# Nanobody substitutions against a DUF4325 domain-containing protein

The target was a DUF4325 domain-containing protein from Bacteroidota, possibly a single domain of it.

Target sequence: MTKLDNAVVEAKIIKAVDEIKNKLKIDAVVVNIEFCPGKFISSQILVTLMGRIADSLEVNIPENCYIFHDKKTLKQLTIKEAAQKLIKEAQNEK

Starting nanobody (VHH), numbered sequentially along the chain: QVQLQESGGGLVQAGGSLRLSCAASRSISSLILTNWYRQPPGMQRELVATIFAGGVISYADSVKGRFTISRDRARNTVYLQMNSLKPEDTGVYYCNAFDFNPEDFSVTEYWGQGTQVTVSS

Here is the predicted structure of the unmutated complex.
Amino acid sequence: MTKLDNAVVEAKIIKAVDEIKNKLKIDAVVVNIEFCPGKFISSQILVTLMGRIADSLEVNIPENCYIFHDKKTLKQLTIKEAAQKLIKEAQNEK
Amino acid sequence: QVQLQESGGGLVQAGGSLRLSCAASRSISSLILTNWYRQPPGMQRELVATIFAGGVISYADSVKGRFTISRDRARNTVYLQMNSLKPEDTGVYYCNAFDFNPEDFSVTEYWGQGTQVTVSS
């Protein structure tokens, strides 16, 4: 089982979010590790992206885990923070 | 399928106000983003304001501080409140939105018919 690397997870999240941005023809934003997807994209779409990201990393994310928002601080997370949360919460593919 | 219908345009004197409405045939909470564009006489259509599904709002520099975009999820309507209107604000105003299908990851763009705004000196 491959250990999840921050840079690899960040790149996967960036790629998924950037694909949606391009389909939306949004030119005004840059999708980098400081970008907050939840400020721009609905949670229903981001949950769909989260599943896609988990599949590409060959991990499972618990059903109650949403990596783009912090319940405690009520903060929309940056991609860097979302990657850290994913790594913390991810489970090996069964 | 989404249908967008603008209303609220008309003739107003400089310094006046208008409120445009864009009614969607389906919940605007499911739309990725909603834009207002305008087309001044003899010019190309230009972006005026955007409200993203996540709540971020953006304005063209020419309208900042005078125009306010907002939404009413219960009525499936996005508004453009236009204050301190100037003759250069004259044009056809269009509502534009994007819808996302999670089953096939497709994105569809929708446009309203447009509503005329005329600001007299």

All structures here were computed, so read every effect on binding as a prediction rather than a measurement.

## Ala53→Lys

Where Ala53→Lys was made in the binder's CDR2, predicted affinity slipped. The substitution replaced a methyl group with a long, positively charged side chain. Neither version docked convincingly, so no contact could explain the loss, and the starting design remained the parent.

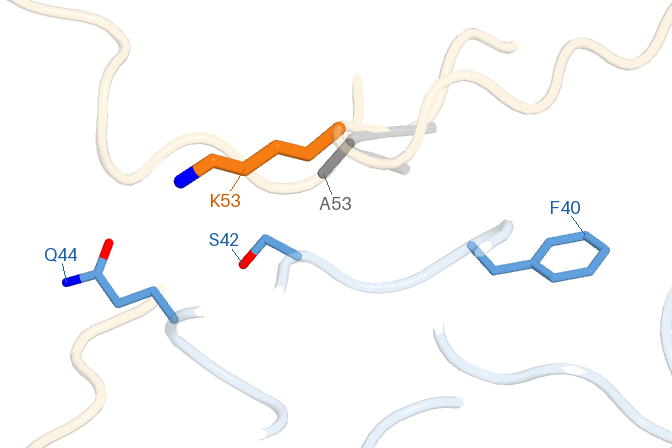
Ala53→Lys with target Phe40, Ser42 and Gln44; close-ups show the old side chain in gray, the new one in orange and target residues in blue. Throughout, dashed lines are the polar contacts of just the one model drawn; only those that persist from model to model count as bonds in the text.

## Phe52→Ala

The Phe52→Ala variant was predicted to be detrimental and was dropped. This CDR2 position may have needed the broad surface of its aromatic ring, although no reliable binding geometry emerged with or without it.

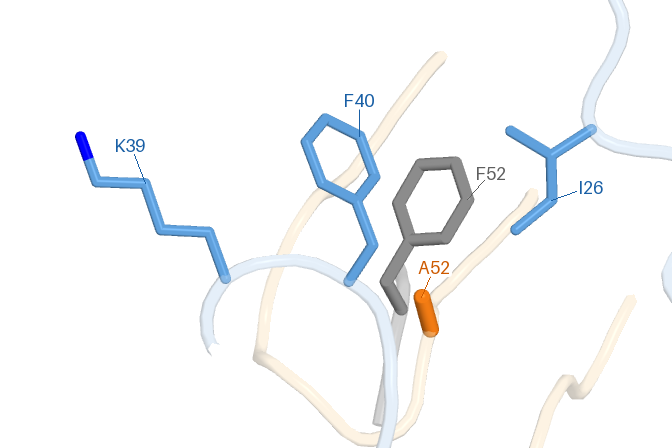
Phe52→Ala, with target Ile26, Lys39 and Phe40.

## Val56→Trp

For the Val56→Trp variant, the computed strength of binding shrank, so valine stayed. An indole needs much more room than valine's compact branch, but with docking uncertain for both, crowding in CDR2 was only a guess.

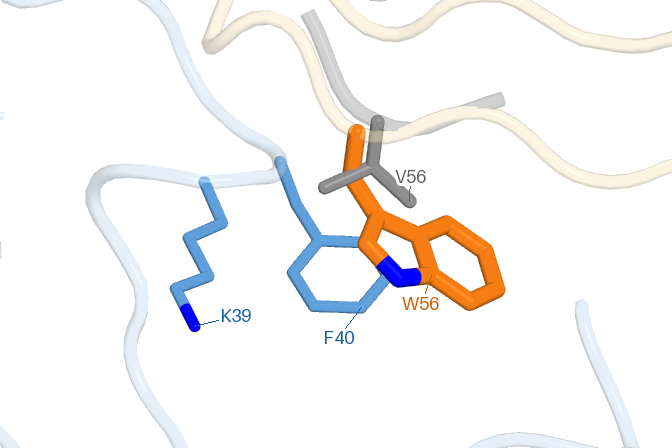
Val56→Trp, with target Lys39 and Phe40.

## Phe105→His

With Phe105→His in CDR3, the binder's predicted affinity was roughly preserved. Histidine offered a smaller, more polar ring, but the placement on the target remained unresolved, so the tie said little about this position's needs. The parent was retained.

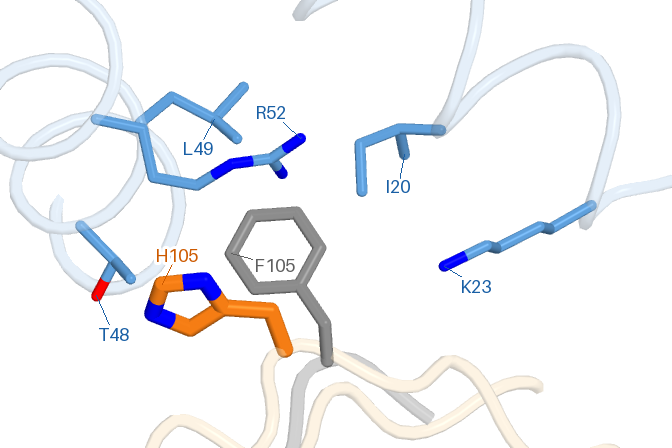
Phe105→His, with target Ile20, Lys23, Thr48, Leu49 and Arg52.

## Phe98→Glu

The computed verdict on Phe98→Glu was unfavorable, and it was discarded. It put a negative charge in place of a hydrophobic ring in CDR3. Carboxylates are costly to remove from water, which may have mattered, though neither model gave trustworthy contacts.

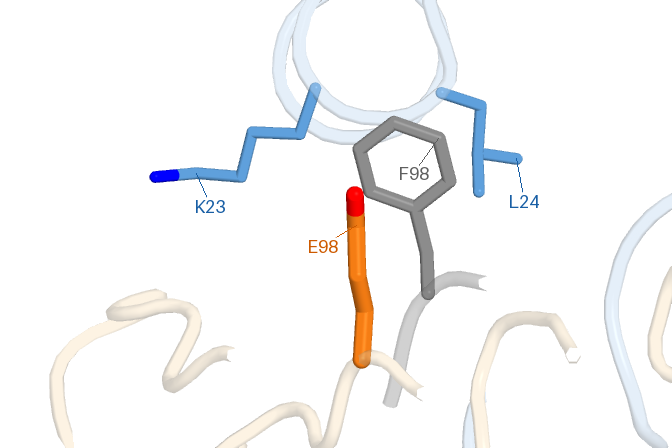
Phe98→Glu, with target Lys23 and Leu24.

## Gly55→Pro

For Gly55→Pro, predicted binding persisted at about the parent's level. The parent had no dependable placement, whereas the variant's CDR2 proline rested against target Lys39. The loop apparently tolerated a more rigid backbone, but that contact brought no clear benefit and glycine was kept.

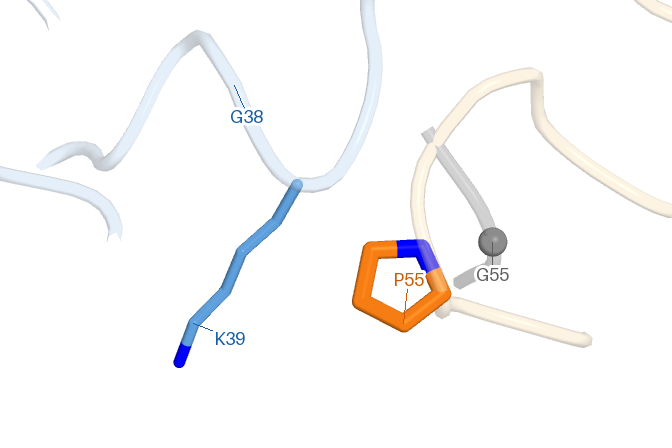
Gly55→Pro, with target Gly38 and Lys39.

## Ser29→Thr

Where Ser29→Thr was made in the binder's CDR1, modeled affinity held about steady. Threonine kept the hydroxyl and added only a methyl group. Docking was as uncertain as before, and the parent did not change.

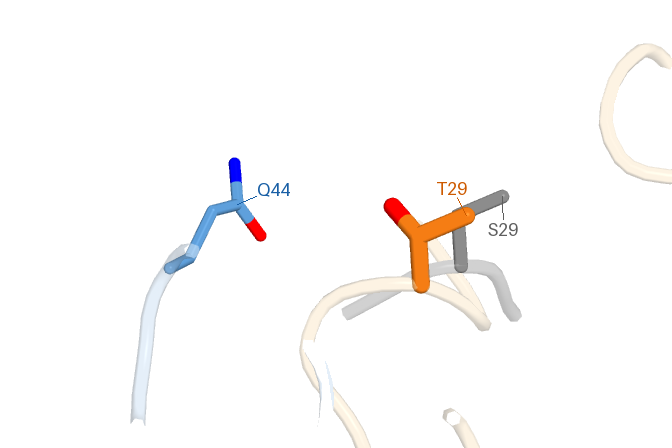
Ser29→Thr, with target Gln44.

## Gly55→Arg

Gly55→Arg was judged detrimental to predicted binding and was set aside. No well-defined complex appeared on either side of the change. Since proline had been tolerated, losing glycine's flexibility seemed a less likely cause than arginine's length or positive charge.

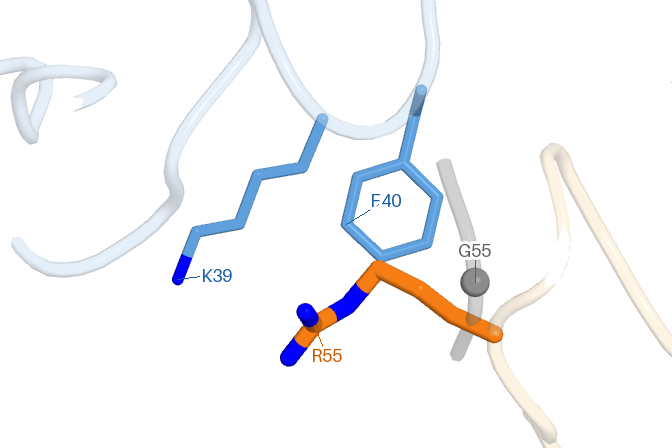
Gly55→Arg, with target Lys39 and Phe40 and the old binder superimposed on the new pose.

## Phe98→Asp

For the Phe98→Asp variant, expected binding weakened, again without a credible docking arrangement. Both acidic residues had now fared worse than phenylalanine, suggesting that this position disliked negative charge or needed hydrophobic surface. Aspartate was not kept.

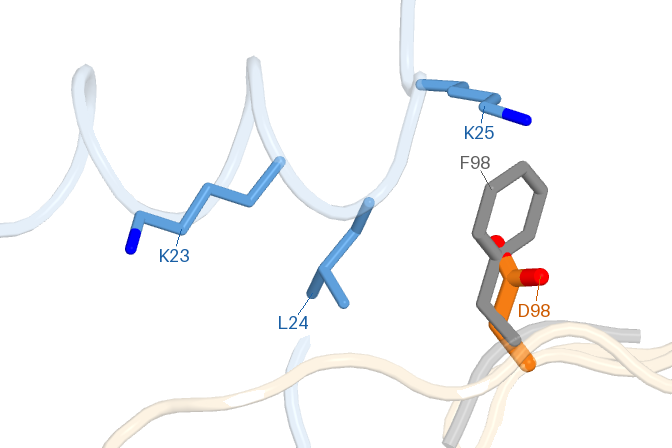
Phe98→Asp, with target Lys23, Leu24 and Lys25.

## Phe98→Tyr

With Phe98→Tyr, the binder's predicted affinity climbed. The previously uncertain complex became well defined, with Tyr98 lying against target Leu24 and hydrogen bonding to its backbone.

Tyrosine retained the nonpolar surface that the acids lacked, a good match for a leucine. Its hydroxyl may have helped settle the pose, though this did not establish that the hydrogen bond was necessary. This variant became the parent.

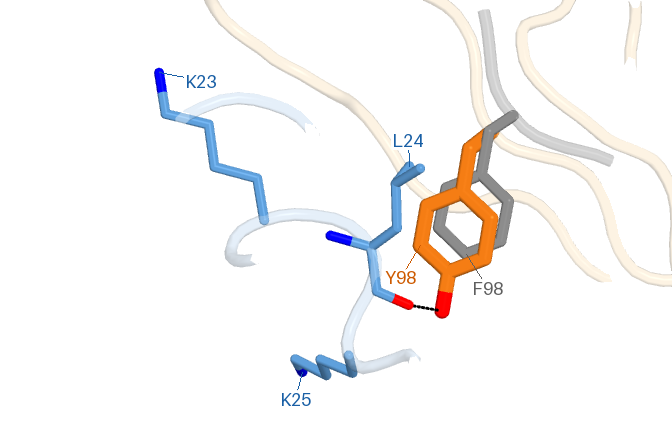
Phe98→Tyr, with target Lys23, Leu24 and Lys25.

## Phe52→Leu

The Phe52→Leu variant came out strongly detrimental in the predictions and was rejected. In the parent, Phe52 nestled against target Ile26 and Phe40; with leucine, the binder no longer docked reliably. Hydrophobicity alone seemed insufficient, perhaps because leucine lacked the reach and flat face of the ring.

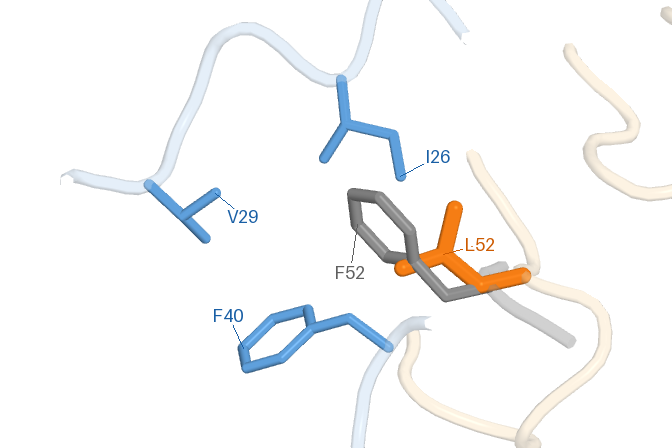
Phe52→Leu, with target Ile26, Val29 and Phe40.

## Phe52→Ile

For Phe52→Ile, the computed strength of binding fell sharply. The defined arrangement against target Ile26 and Phe40 was again lost. Moving the branch closer to the backbone offered no rescue, and the alanine, leucine and isoleucine results together pointed to a need for a large aromatic group. Phe52 stayed.

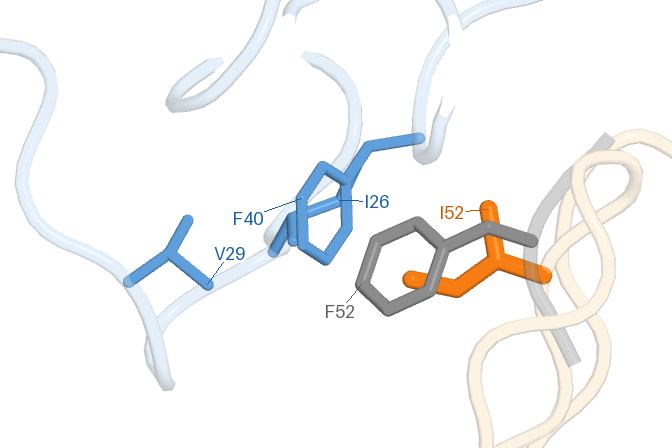
Phe52→Ile, with target Ile26, Val29 and Phe40.

## Pro102→Glu

Where Pro102→Glu was made in CDR3, predicted affinity dropped steeply. Pro102 had only grazed target Thr48, yet the glutamate variant had no convincing placement. So slight a contact could hardly explain the loss. Proline may have held the loop in shape, or the new charge may have been poorly accommodated. The parent stood.

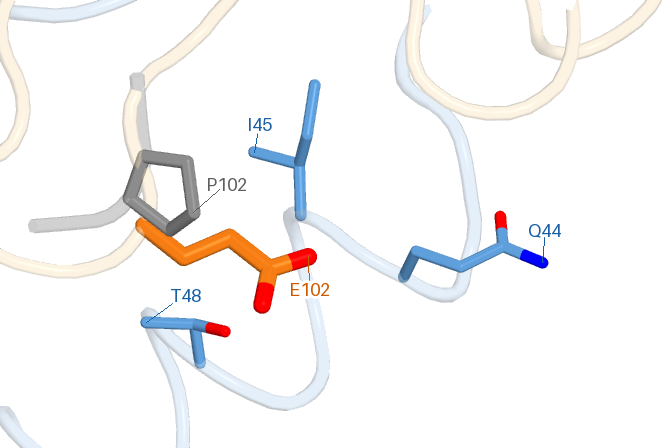
Pro102→Glu, with target Gln44, Ile45 and Thr48.

## Gly54→Met

The modeled verdict on Gly54→Met was severely detrimental, so it went no further. The backbone of Gly54, in CDR2, had hydrogen bonded to the backbone of target Phe40, and with methionine the pose became unreliable. Such close approach may have left no space for a long side chain, or required backbone angles that suit glycine.

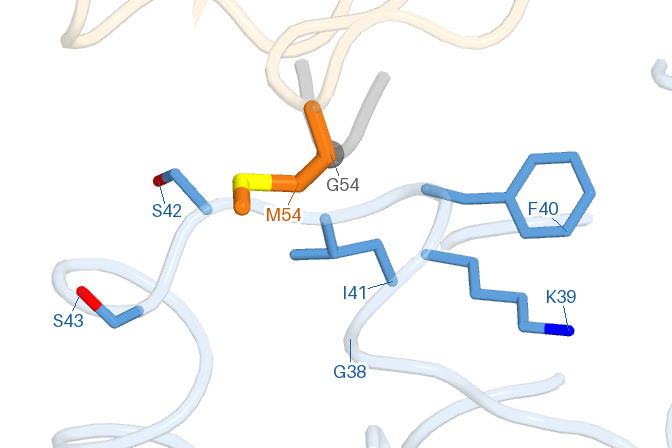
Gly54→Met, with the target stretch from Gly38 to Ser43.

## Phe52→Trp

For the Phe52→Trp variant, the predicted strength of binding grew substantially. Tryptophan kept phenylalanine's contacts with target Ile26 and Phe40 and also reached target Leu24 and Val29.

The larger indole probably covered this hydrophobic patch more completely, which fitted the losses seen with every smaller residue tried here. This variant, carrying both Trp52 and Tyr98, became the parent.

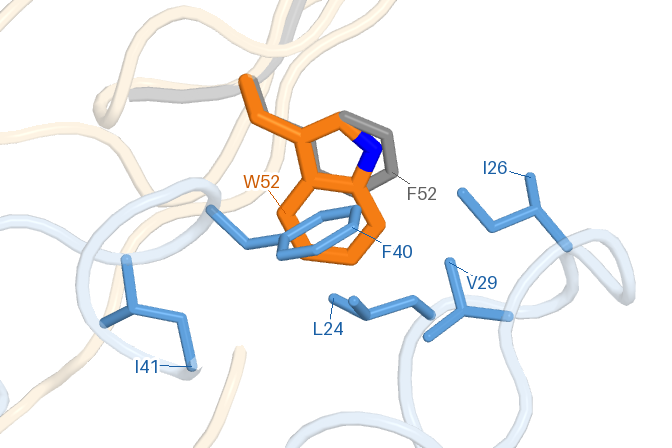
Phe52→Trp, with target Leu24, Ile26, Val29, Phe40 and Ile41.

## Tyr98→Leu

With Tyr98→Leu, computed affinity was essentially preserved. Both side chains sat against target Leu24, and in this parent Tyr98 no longer showed its earlier hydrogen bond. Elsewhere, the variant lost the hydrogen bond from the binder's Phe105 backbone to target Lys23, and the salt bridge between binder Glu109 and target Lys25.

With Trp52 present, nonpolar contact seemed to suffice at position 98, and the lost polar interactions carried no evident net cost. Without a gain, Tyr98 was retained.

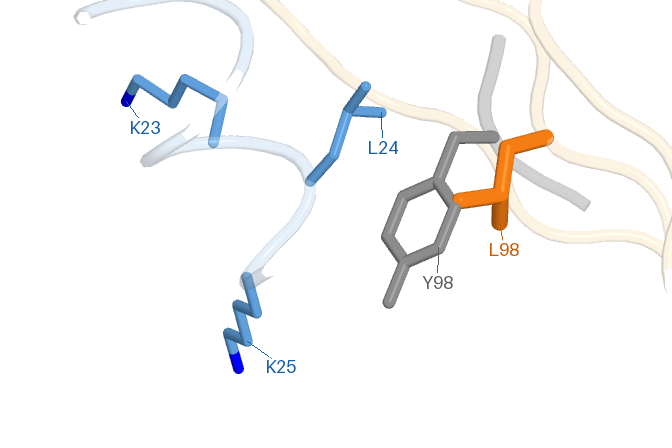
Tyr98→Leu, with target Lys23, Leu24 and Lys25.

## Val107→Ile

The Val107→Ile variant was predicted to be inconsequential. In CDR3, valine had touched target Lys23, while isoleucine extended to Ile20 and Leu24 as well. However, the binder's Phe105 backbone lost its hydrogen bond to Lys23. The extra packing and the lost bond may have offset each other, and valine stayed.

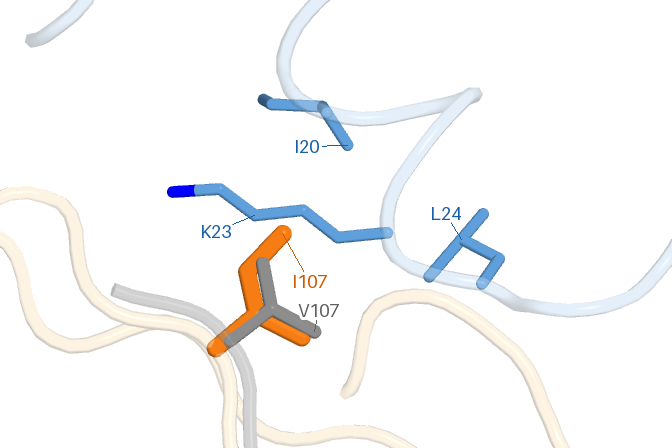
Val107→Ile, with target Ile20, Lys23 and Leu24.

## Ala53→Ser

For Ala53→Ser, the expected strength of binding grew. Serine kept alanine's main-chain hydrogen bond with the backbone of target Phe40, while also touching target Ser42 and hydrogen bonding to its backbone. Next door, the binder's Trp52 gained contact with target Ile41.

A small hydroxyl group plausibly suited this close approach to the target's loop, where the long, charged lysine tried earlier may not have fitted. The substitution was carried forward.

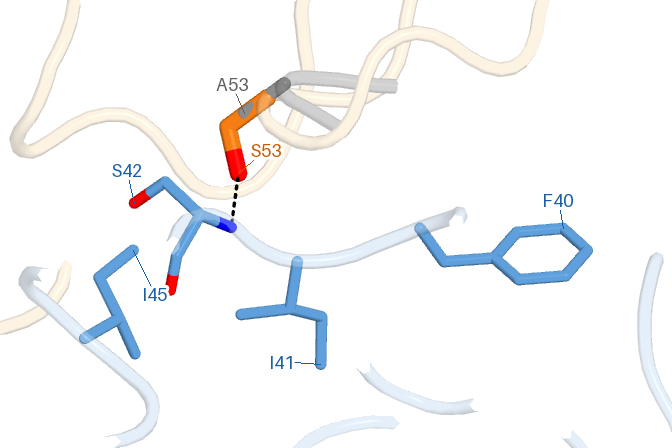
Ala53→Ser, with target Phe40, Ile41, Ser42 and Ile45.

## The resulting design

The best design combined Phe52→Trp/Ala53→Ser/Phe98→Tyr. It was predicted to bind far better than the starting nanobody, with a confidently modeled interface.

Final sequence: QVQLQESGGGLVQAGGSLRLSCAASRSISSLILTNWYRQPPGMQRELVATIWSGGVISYADSVKGRFTISRDRARNTVYLQMNSLKPEDTGVYYCNAYDFNPEDFSVTEYWGQGTQVTVSS

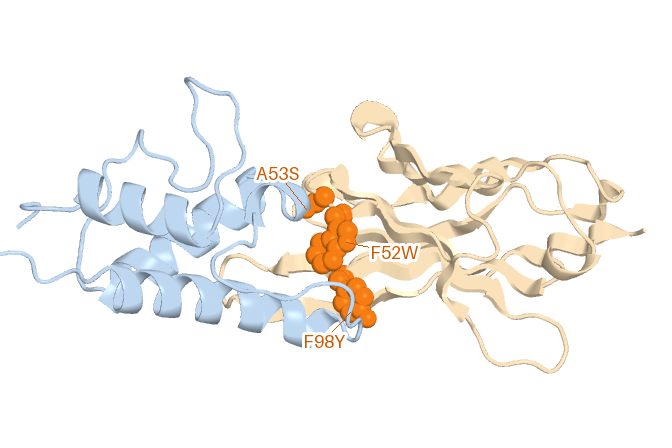
The whole final complex, with the target in pale blue, the binder in pale orange and side chains that differ from the start as orange spheres.

## What this target wants from a binder

Above all, the predictions favored a large aromatic residue at binder position 52. In the final model, Trp52 lay against target Leu24, Phe40 and Ile41. Binder Ile32 added cover for target Ile20 and Leu24, and Leu33 for Ile26, though neither was varied. Position 98 also met Leu24 and favored an uncharged side chain with nonpolar surface: tyrosine improved on phenylalanine, and leucine matched tyrosine once Trp52 was present.

Along target residues 39–42, the models favored compact side chains and close backbone pairing. Binder Ser53 and Gly54 made main-chain hydrogen bonds with Phe40, and Val56 with Lys39. Ser53 also bonded to the backbone of target Ser42, a residue that the binder's Ser29 backbone engaged too.

CDR3 covered the target's helices with mostly nonpolar residues. Phe100 met target Ile20, Ile45 and Thr48; Pro102 met Thr48; Phe105 met Thr48, Leu49 and Arg52; and Val107, for which isoleucine did about as well, met Lys23. The Phe105 backbone bond to Lys23 and the Glu109 salt bridge to Lys25 were present but appeared dispensable.

The predictions argued against smaller, nonaromatic residues at binder position 52, acids at 98, and glutamate in place of Pro102. They also disfavored long or bulky side chains in the rest of CDR2, namely lysine at 53, methionine at 54, arginine at 55 and tryptophan at 56, although the Lys, Arg and Trp comparisons were made before the binder had a reliable pose.